The target is a coil containing protein from unclassified Caudoviricetes, the tailed bacteriophages; the chain used here may be only one domain of it. The site is a strand surface edged by loops. K16, K29, Q46, Q47, A48, V49, N50 and E73 are among its strand residues, and M1, A25, K26, F27, P28 and D51 lie in loops. It therefore mixes greasy patches with charges of both signs. All structures and outcomes here come from computer modelling, with nothing measured at the bench.

Target sequence: MTTHHKRHTQELAAEKWIIDLPDGAKFPKVDQVFNISGNPVSWSYQQAVNDDGDLVVDFGLDEVSGIVEYTYETDGGSDVDPVVGQEGGTINVHIHQYNGVDGPK

The binder is a 67-residue helical minibinder that meets the target mainly through its third and fourth helices. Each design below is compared with the best design so far.

Starting binder: PPMEYYIFLYYLEQGDVDSAAEFALEYGSSYEFLNWIIFARDNAPSGLIREILEKVYDKYMELKKAR

Structure prediction before any mutation:
């Protein structure tokens, strides 16, 4: 698996930002949301994948514009690399892998 | 996490790709599926569950497109 870091700019305010992903992309995840001026924000959102495989960032009833940094993974071949990023301060709260943060066990 | 997530985890622990994907499509919302996958991936203790998650993701998208 190869991890790709990308950014999407949503200039037209919308309740949902639709982000096209390349064929074969998996596990999309929002990393950080910024306002249109480029400052980090802590807006509430949900994320999903629609029927076309696009990453959807859903702000509910709020029509907003701004910037999102996101990741997705693609197959780089038959080998599965450890996809262990250091998990810090994401918009979504999640349990860090204690062992992954400490390195080799 | 909702109770449906624990059923999803049960299928993952059994390596049951088809049941996990079918369950997520039928009983999870689209938002819950992506969150369940991300949570399981980030908290997976081994590469085995990651391999299963890759297959579940592919199967879910296949089923979703077929609806």
């Amino acid at each position: 698996m190869t991890t790709h870091h990308k950014r999407h700019t949503q200039e037209l305010a919308a309740e949902k930002w639709i982000i096209d992903l390349p064929d074969g992309a998996k596990f999309p995840k929002v990393d950080q949301v910024f306002n249109i001026s480029g400052n980090p924000v802590s807006w509430s959102y949900q994320q999903a994948v629609n029927d076309d495989g696009d990453l959807v960032v859903d702000f509910g009833l709020d029509e907003v514009s701004g910037i999102v940094e996101y990741t997705y993974e693609t197959d780089g071949g038959s080998d599965v690399d450890p996809v262990v990023g250091q998990e810090g301060g994401t918009i979504n709260v999640h349990i860090h892998q204690y062992n992954g943060v400490d390195g080799p066990k | 996490p909702p109770m449906e997530y624990y059923i999803f985890l049960y299928y993952l622990e059994q390596g049951d790709v088809d049941s996990a994907a079918e369950f997520a499509l039928e009983y999870g919302s689209s938002y819950e599926f992506l969150n369940w996958i991300i949570f399981a991936r980030d908290n997976a203790p081994s590469g085995l569950i990651r391999e299963i998650l890759e297959k579940v993701y592919d199967k879910y998208m296949e089923l979703k497109k077929a609806r």

The first mutation is D to Q at position 58, on helix 4. D58 lies against target K26 and forms a salt bridge with it. The design is far inferior by the score, and the model settles on no reliable pose, so Q58's contacts can't be read. A likely reason is that glutamine, being neutral, can't replace the charge pairing with K26.

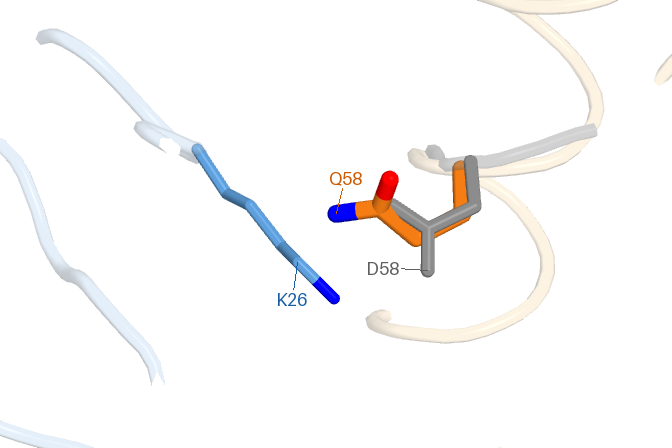
Close-up of D58Q laid onto the earlier design's pose, with the old side chain gray, the new one orange and target K26 blue. Throughout, dashed lines are the polar contacts of just the one model drawn; the text counts only contacts that most of the models share.

Next is I to L at position 38, on helix 3, where I38 rests on target K29. This design is far superior by the score and becomes the best design so far. L38 keeps K29 and adds F27, while elsewhere R50 gains a salt bridge with E73, and L53 now meets F27. The added greasy contact with F27 probably helps.

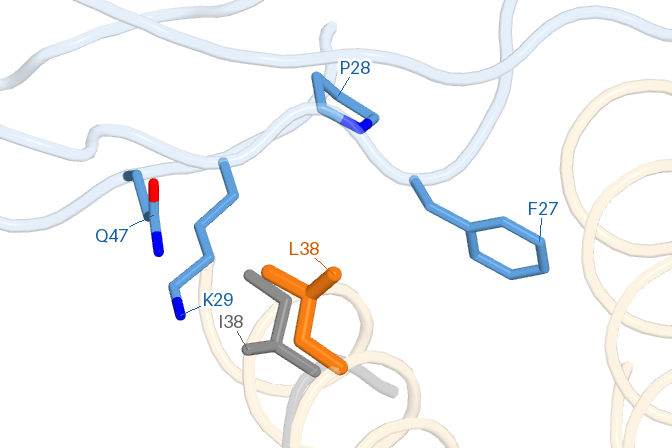
Close-up of I38L with target F27, P28, K29 and Q47.

I to V at position 49 comes at the start of helix 4, at a residue with no steady contact to the target. By the score the design is level with the best so far, which stays in place. V49 makes no steady contact either, which fits the small effect.

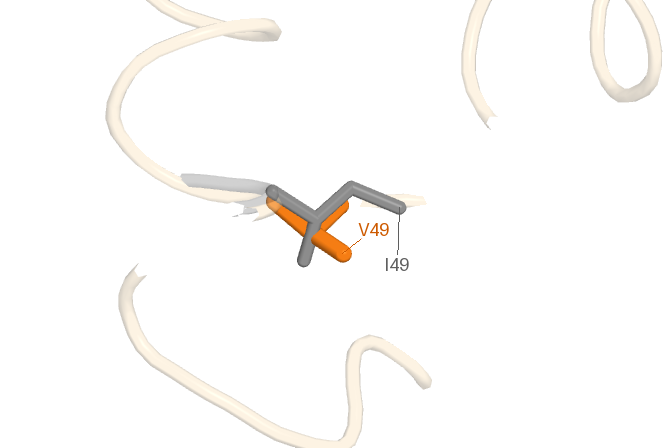
Close-up of I49V, the old binder laid onto the new pose, with no target residue close enough to be drawn.

Four mutations now arrive together: Y to L at 31, L to D at 38, L to Y at 53 and M to N at 61. Y31 covers target Q46, Q47, A48 and D58 and hydrogen-bonds to D58; L38 touches F27 and K29, L53 touches F27, and M61 touches V49. The combination is far inferior by the score and has no dependable pose. Several greasy contacts are put at risk at once, a plausible cause, but the design can't say which mutation matters most.

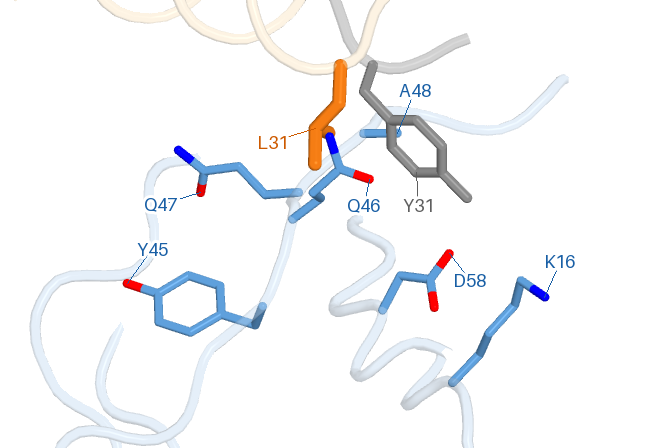
Close-up of Y31L laid onto the earlier design's pose, with target K16, Y45, Q46, Q47, A48 and D58.

At position 34 on helix 3, L becomes F. L34 sits against target P28, Q47, A48 and V49. By the score, the larger side chain leaves the design far inferior. F34 keeps A48 and V49 but loses P28 and Q47, and E54 lets go of K26. The ring's bulk may suit this spot poorly.

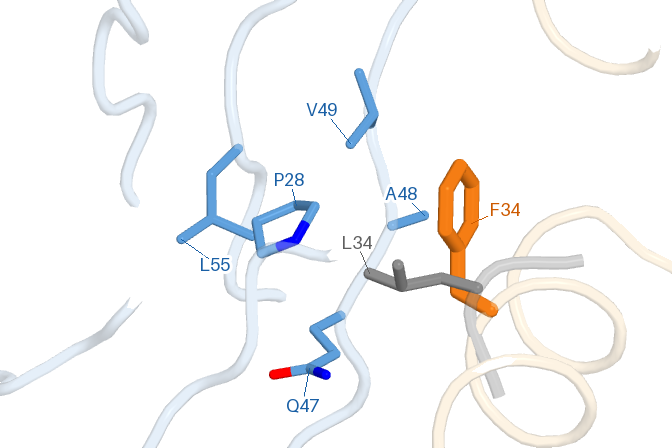
Close-up of L34F with target P28, Q47, A48, V49 and L55.

K to R at position 64, near the end of helix 4, replaces a lysine that touches target N50 and D51 and forms a salt bridge with D51. The arginine design is superior by the score and becomes the best so far. R64 keeps all of that and adds a hydrogen bond to the backbone of V49, though M61 drops its own contact with V49. Arginine retains the positive charge and can form more hydrogen bonds, which probably explains the gain.

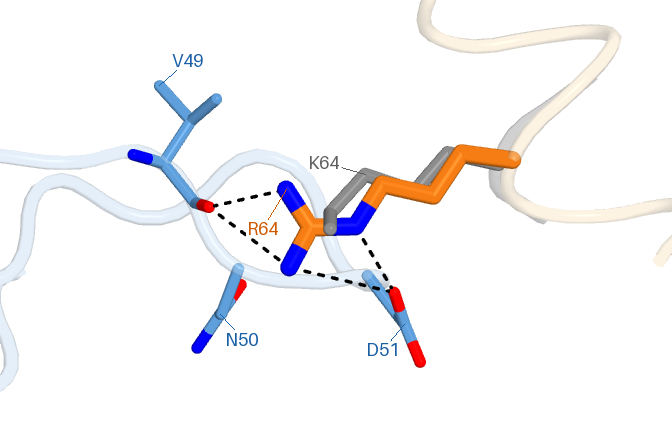
Close-up of K64R with target V49, N50 and D51.

Another group changes P to G at position 1, E to Q at 32, E to W at 54 and Y to M at 57. P1 touches target P104, and E32 has no steady contact. E54 lies on M1, K26 and F27 with its negative charge near D75, while Y57 covers K26, F27 and P28. Together they are far inferior by the score. W54 gains T74 and D75, but M57 loses P28, G1 loses P104, and the D42 salt bridge with K29 disappears. Those losses may outweigh the gains, though no single mutation can be blamed.

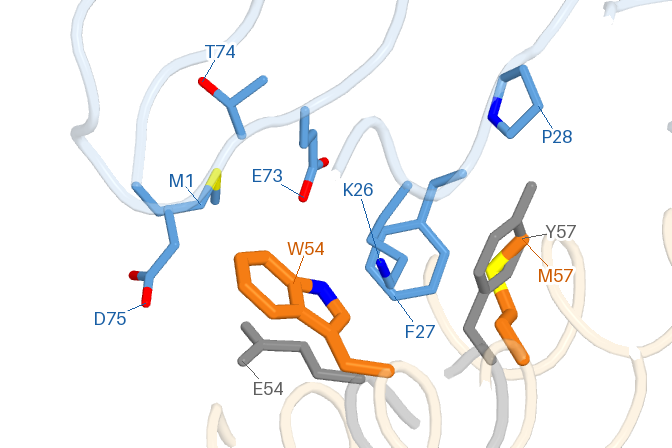
Close-up of E54W and Y57M with target M1, K26, F27, P28, E73, T74 and D75.

I to V at position 37 trims a helix 3 side chain that rests on target F27. The design comes out level by the score, and the best so far is kept. V37 still meets F27, so the slightly smaller greasy side chain seems to do the same job.

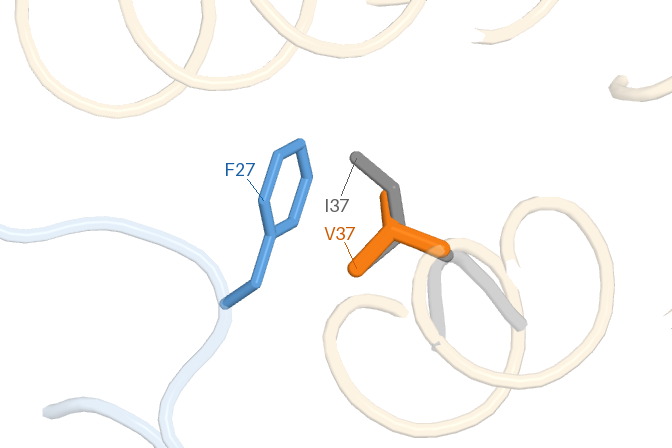
Close-up of I37V with target F27.

The next design combines E to Q at 32, L to I at 34, R to E at 41 and R to H at 67. L34 touches target P28, Q47 and A48. R41 lies on F27 and pairs with E73, despite having K29's like charge nearby; positions 32 and 67 make no steady contact. The result is far inferior by the score, and the binder shifts on the target. I34 holds its neighbours and adds V49, but E41 now faces E73 with the same charge, a likely source of trouble in a design that can't separate its mutations.

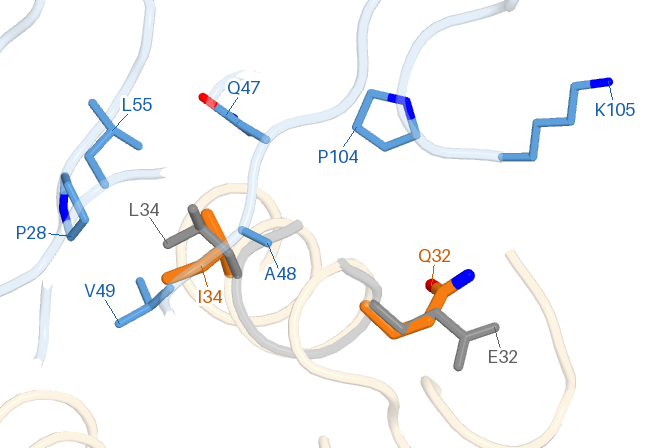
Close-up of L34I and E32Q with target P28, Q47, A48, V49, L55, P104 and K105.

Y to W at position 57 is now tried alone. Y57 lies across target K26, F27 and P28. By the score the design is far inferior, with no trustworthy pose and so no contacts to explain it. Tryptophan's extra bulk may not fit in this setting.

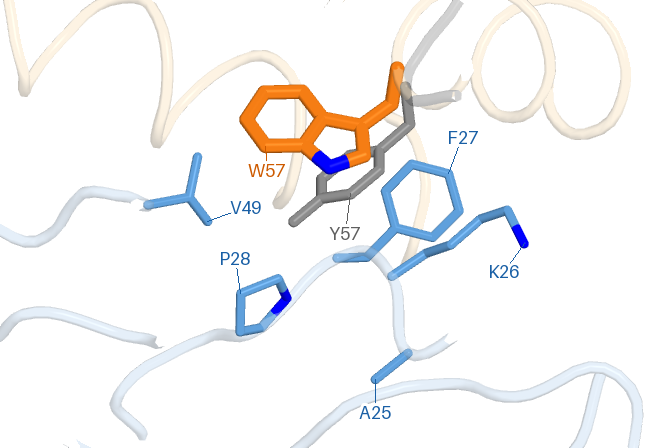
Close-up of Y57W laid onto the earlier design's pose, with target A25, K26, F27, P28 and V49.

S to P at position 30 falls at the start of helix 3, where S30 only grazes target A48 and V49. The design is level by the score, so the best so far stands. P30 grazes the same pair plus Q47, and M61 regains V49; such light contacts probably count for little.

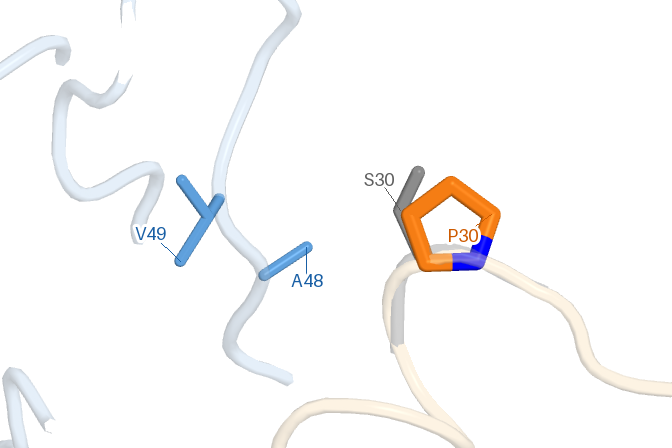
Close-up of S30P with target A48 and V49.

A further set makes P to Y at position 1, L to W at 38, R to T at 64 and K to N at 65. P1 touches target P104, L38 rests on F27 and K29, R64 holds D51, N50 and the backbone of V49, and K65 grazes D51 and D52. The set is far inferior by the score. W38 gains P28 and a hydrogen bond to its backbone but gives up F27, while T64 merely brushes D51. Losing the charge pairing with D51 is one likely cost, though the mutations remain entangled.

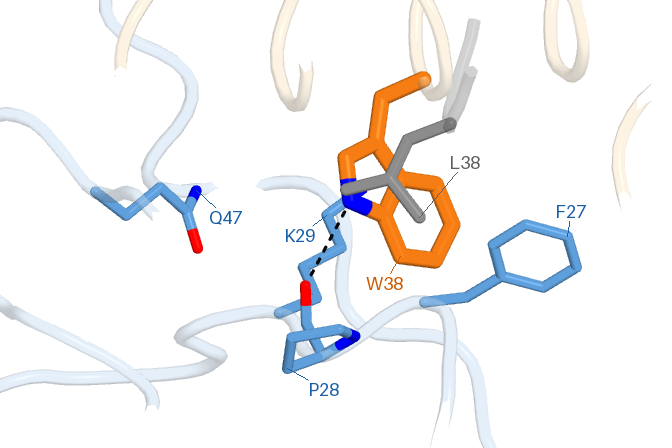
Close-up of L38W with target F27, P28, K29 and Q47.

R to E at position 41 now stands alone. R41 touches target F27 and forms a salt bridge with E73. The reversed charge makes the design far inferior by the score. E41 sits near E73, L38 loses F27, and the D42 pairing with K29 is gone. Like charges repel, so a negative residue facing E73 is a reasonable explanation.

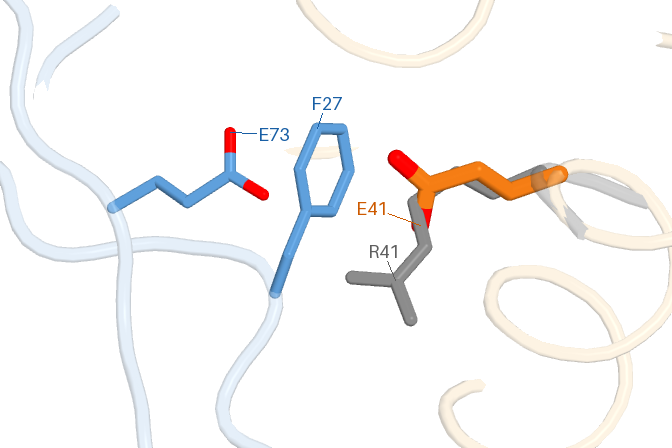
Close-up of R41E, the old binder laid onto the new pose, with target F27 and E73.

Four more come together: S to E at 29, L to I at 34, R to K at 41 and D to Q at 58. S29 has no steady contact, L34 touches target P28, Q47 and A48, R41 pairs with E73, and D58 pairs with K26. This design is far inferior by the score, again without a reliable pose. Losing D58's charge is a likely contributor, since D58Q alone also fares far worse; the other three can't be judged here.

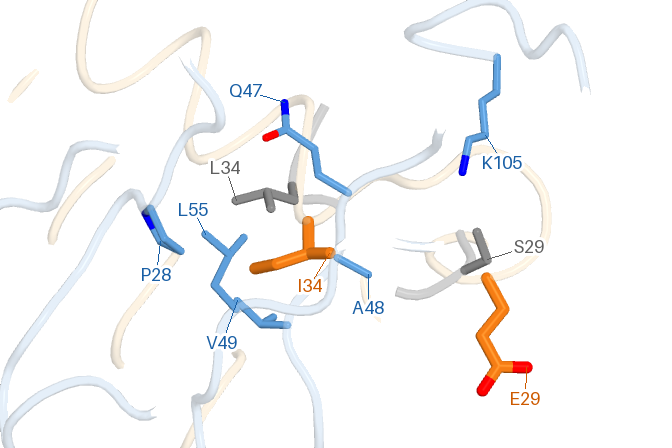
Close-up of L34I and S29E laid onto the earlier design's pose, with target P28, Q47, A48, V49, L55 and K105.

S to P at 30 and I to V at 37 return, joined by E to P at 54 and Y to W at 57. S30 grazes target A48 and V49, I37 rests on F27, E54 touches M1, K26 and F27 near D75, and Y57 covers K26, F27 and P28. The combination is superior by the score and becomes the best design so far. W57 keeps its contacts and adds V49; P54 keeps K26 and F27 but leaves M1. Removing E54's charge near D75 may help, but E54P is never tested alone. The clear point is that W57 is accepted in this company, though not by itself.

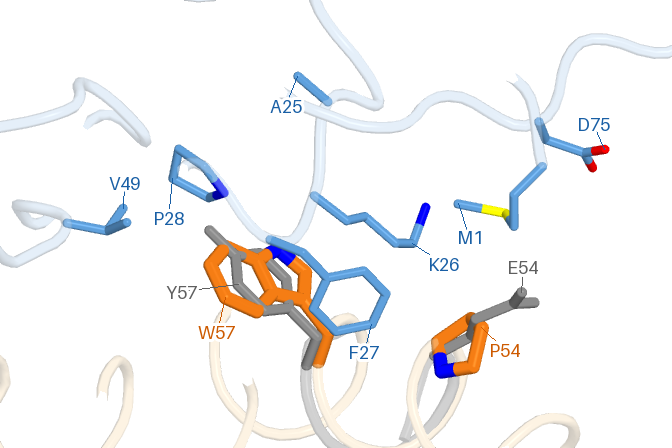
Close-up of Y57W and E54P with target M1, A25, K26, F27, P28, V49 and D75.

E to D at position 26, on helix 2, changes a residue with no steady target contact. The design is level by the score, and the best so far is unchanged. D26 makes no steady contact either and keeps the negative charge, so little difference is expected.

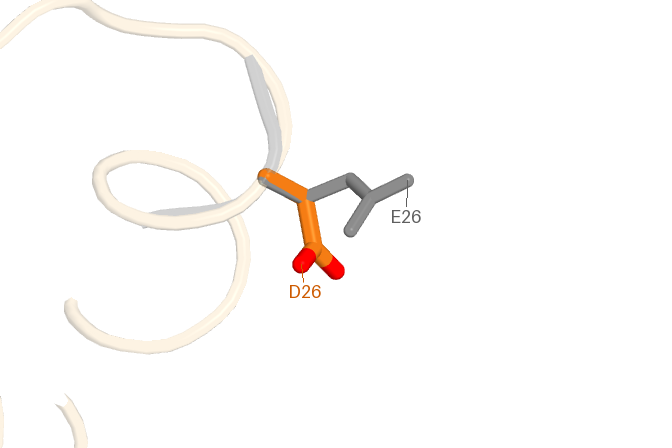
Close-up of E26D, with no target residue close enough to be drawn.

The best design overall is therefore the one carrying S30P, I37V, I38L, E54P, Y57W and K64R, predicted to be far superior to the starting binder.

Final binder: PPMEYYIFLYYLEQGDVDSAAEFALEYGSPYEFLNWVLFARDNAPSGLIREILPKVWDKYMELRKAR

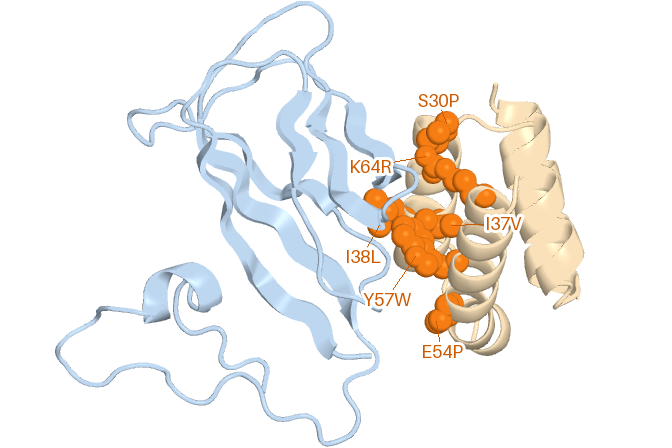
The whole final complex, target pale blue and binder pale orange, with the side chains that differ from the start as orange spheres.

The predictions favor a binder that covers F27 with greasy side chains and matches the charges around it. Position 38 favors leucine over isoleucine, and position 37 takes either isoleucine or valine. Position 34 favors leucine over phenylalanine; isoleucine there appears only in mixed designs that fare badly. Position 57 wants a broad aromatic, but tryptophan succeeds only alongside the other changes, so it is best treated as dependent on its surroundings.

Charge matters as much. Position 58 favors aspartate facing K26, position 41 favors arginine rather than glutamate facing E73, and position 64 favors arginine over lysine beside D51. D42, never mutated, pairs with K29 in the final model. Y31, L53 and M61 also contact the target, but they change only in one group, so their separate worth is open. The things to avoid are a negative charge facing E73, loss of the negative charge facing K26, and extra bulk at position 34. Positions 26 and 49, away from the target, tolerate the small changes tried and offer little to gain.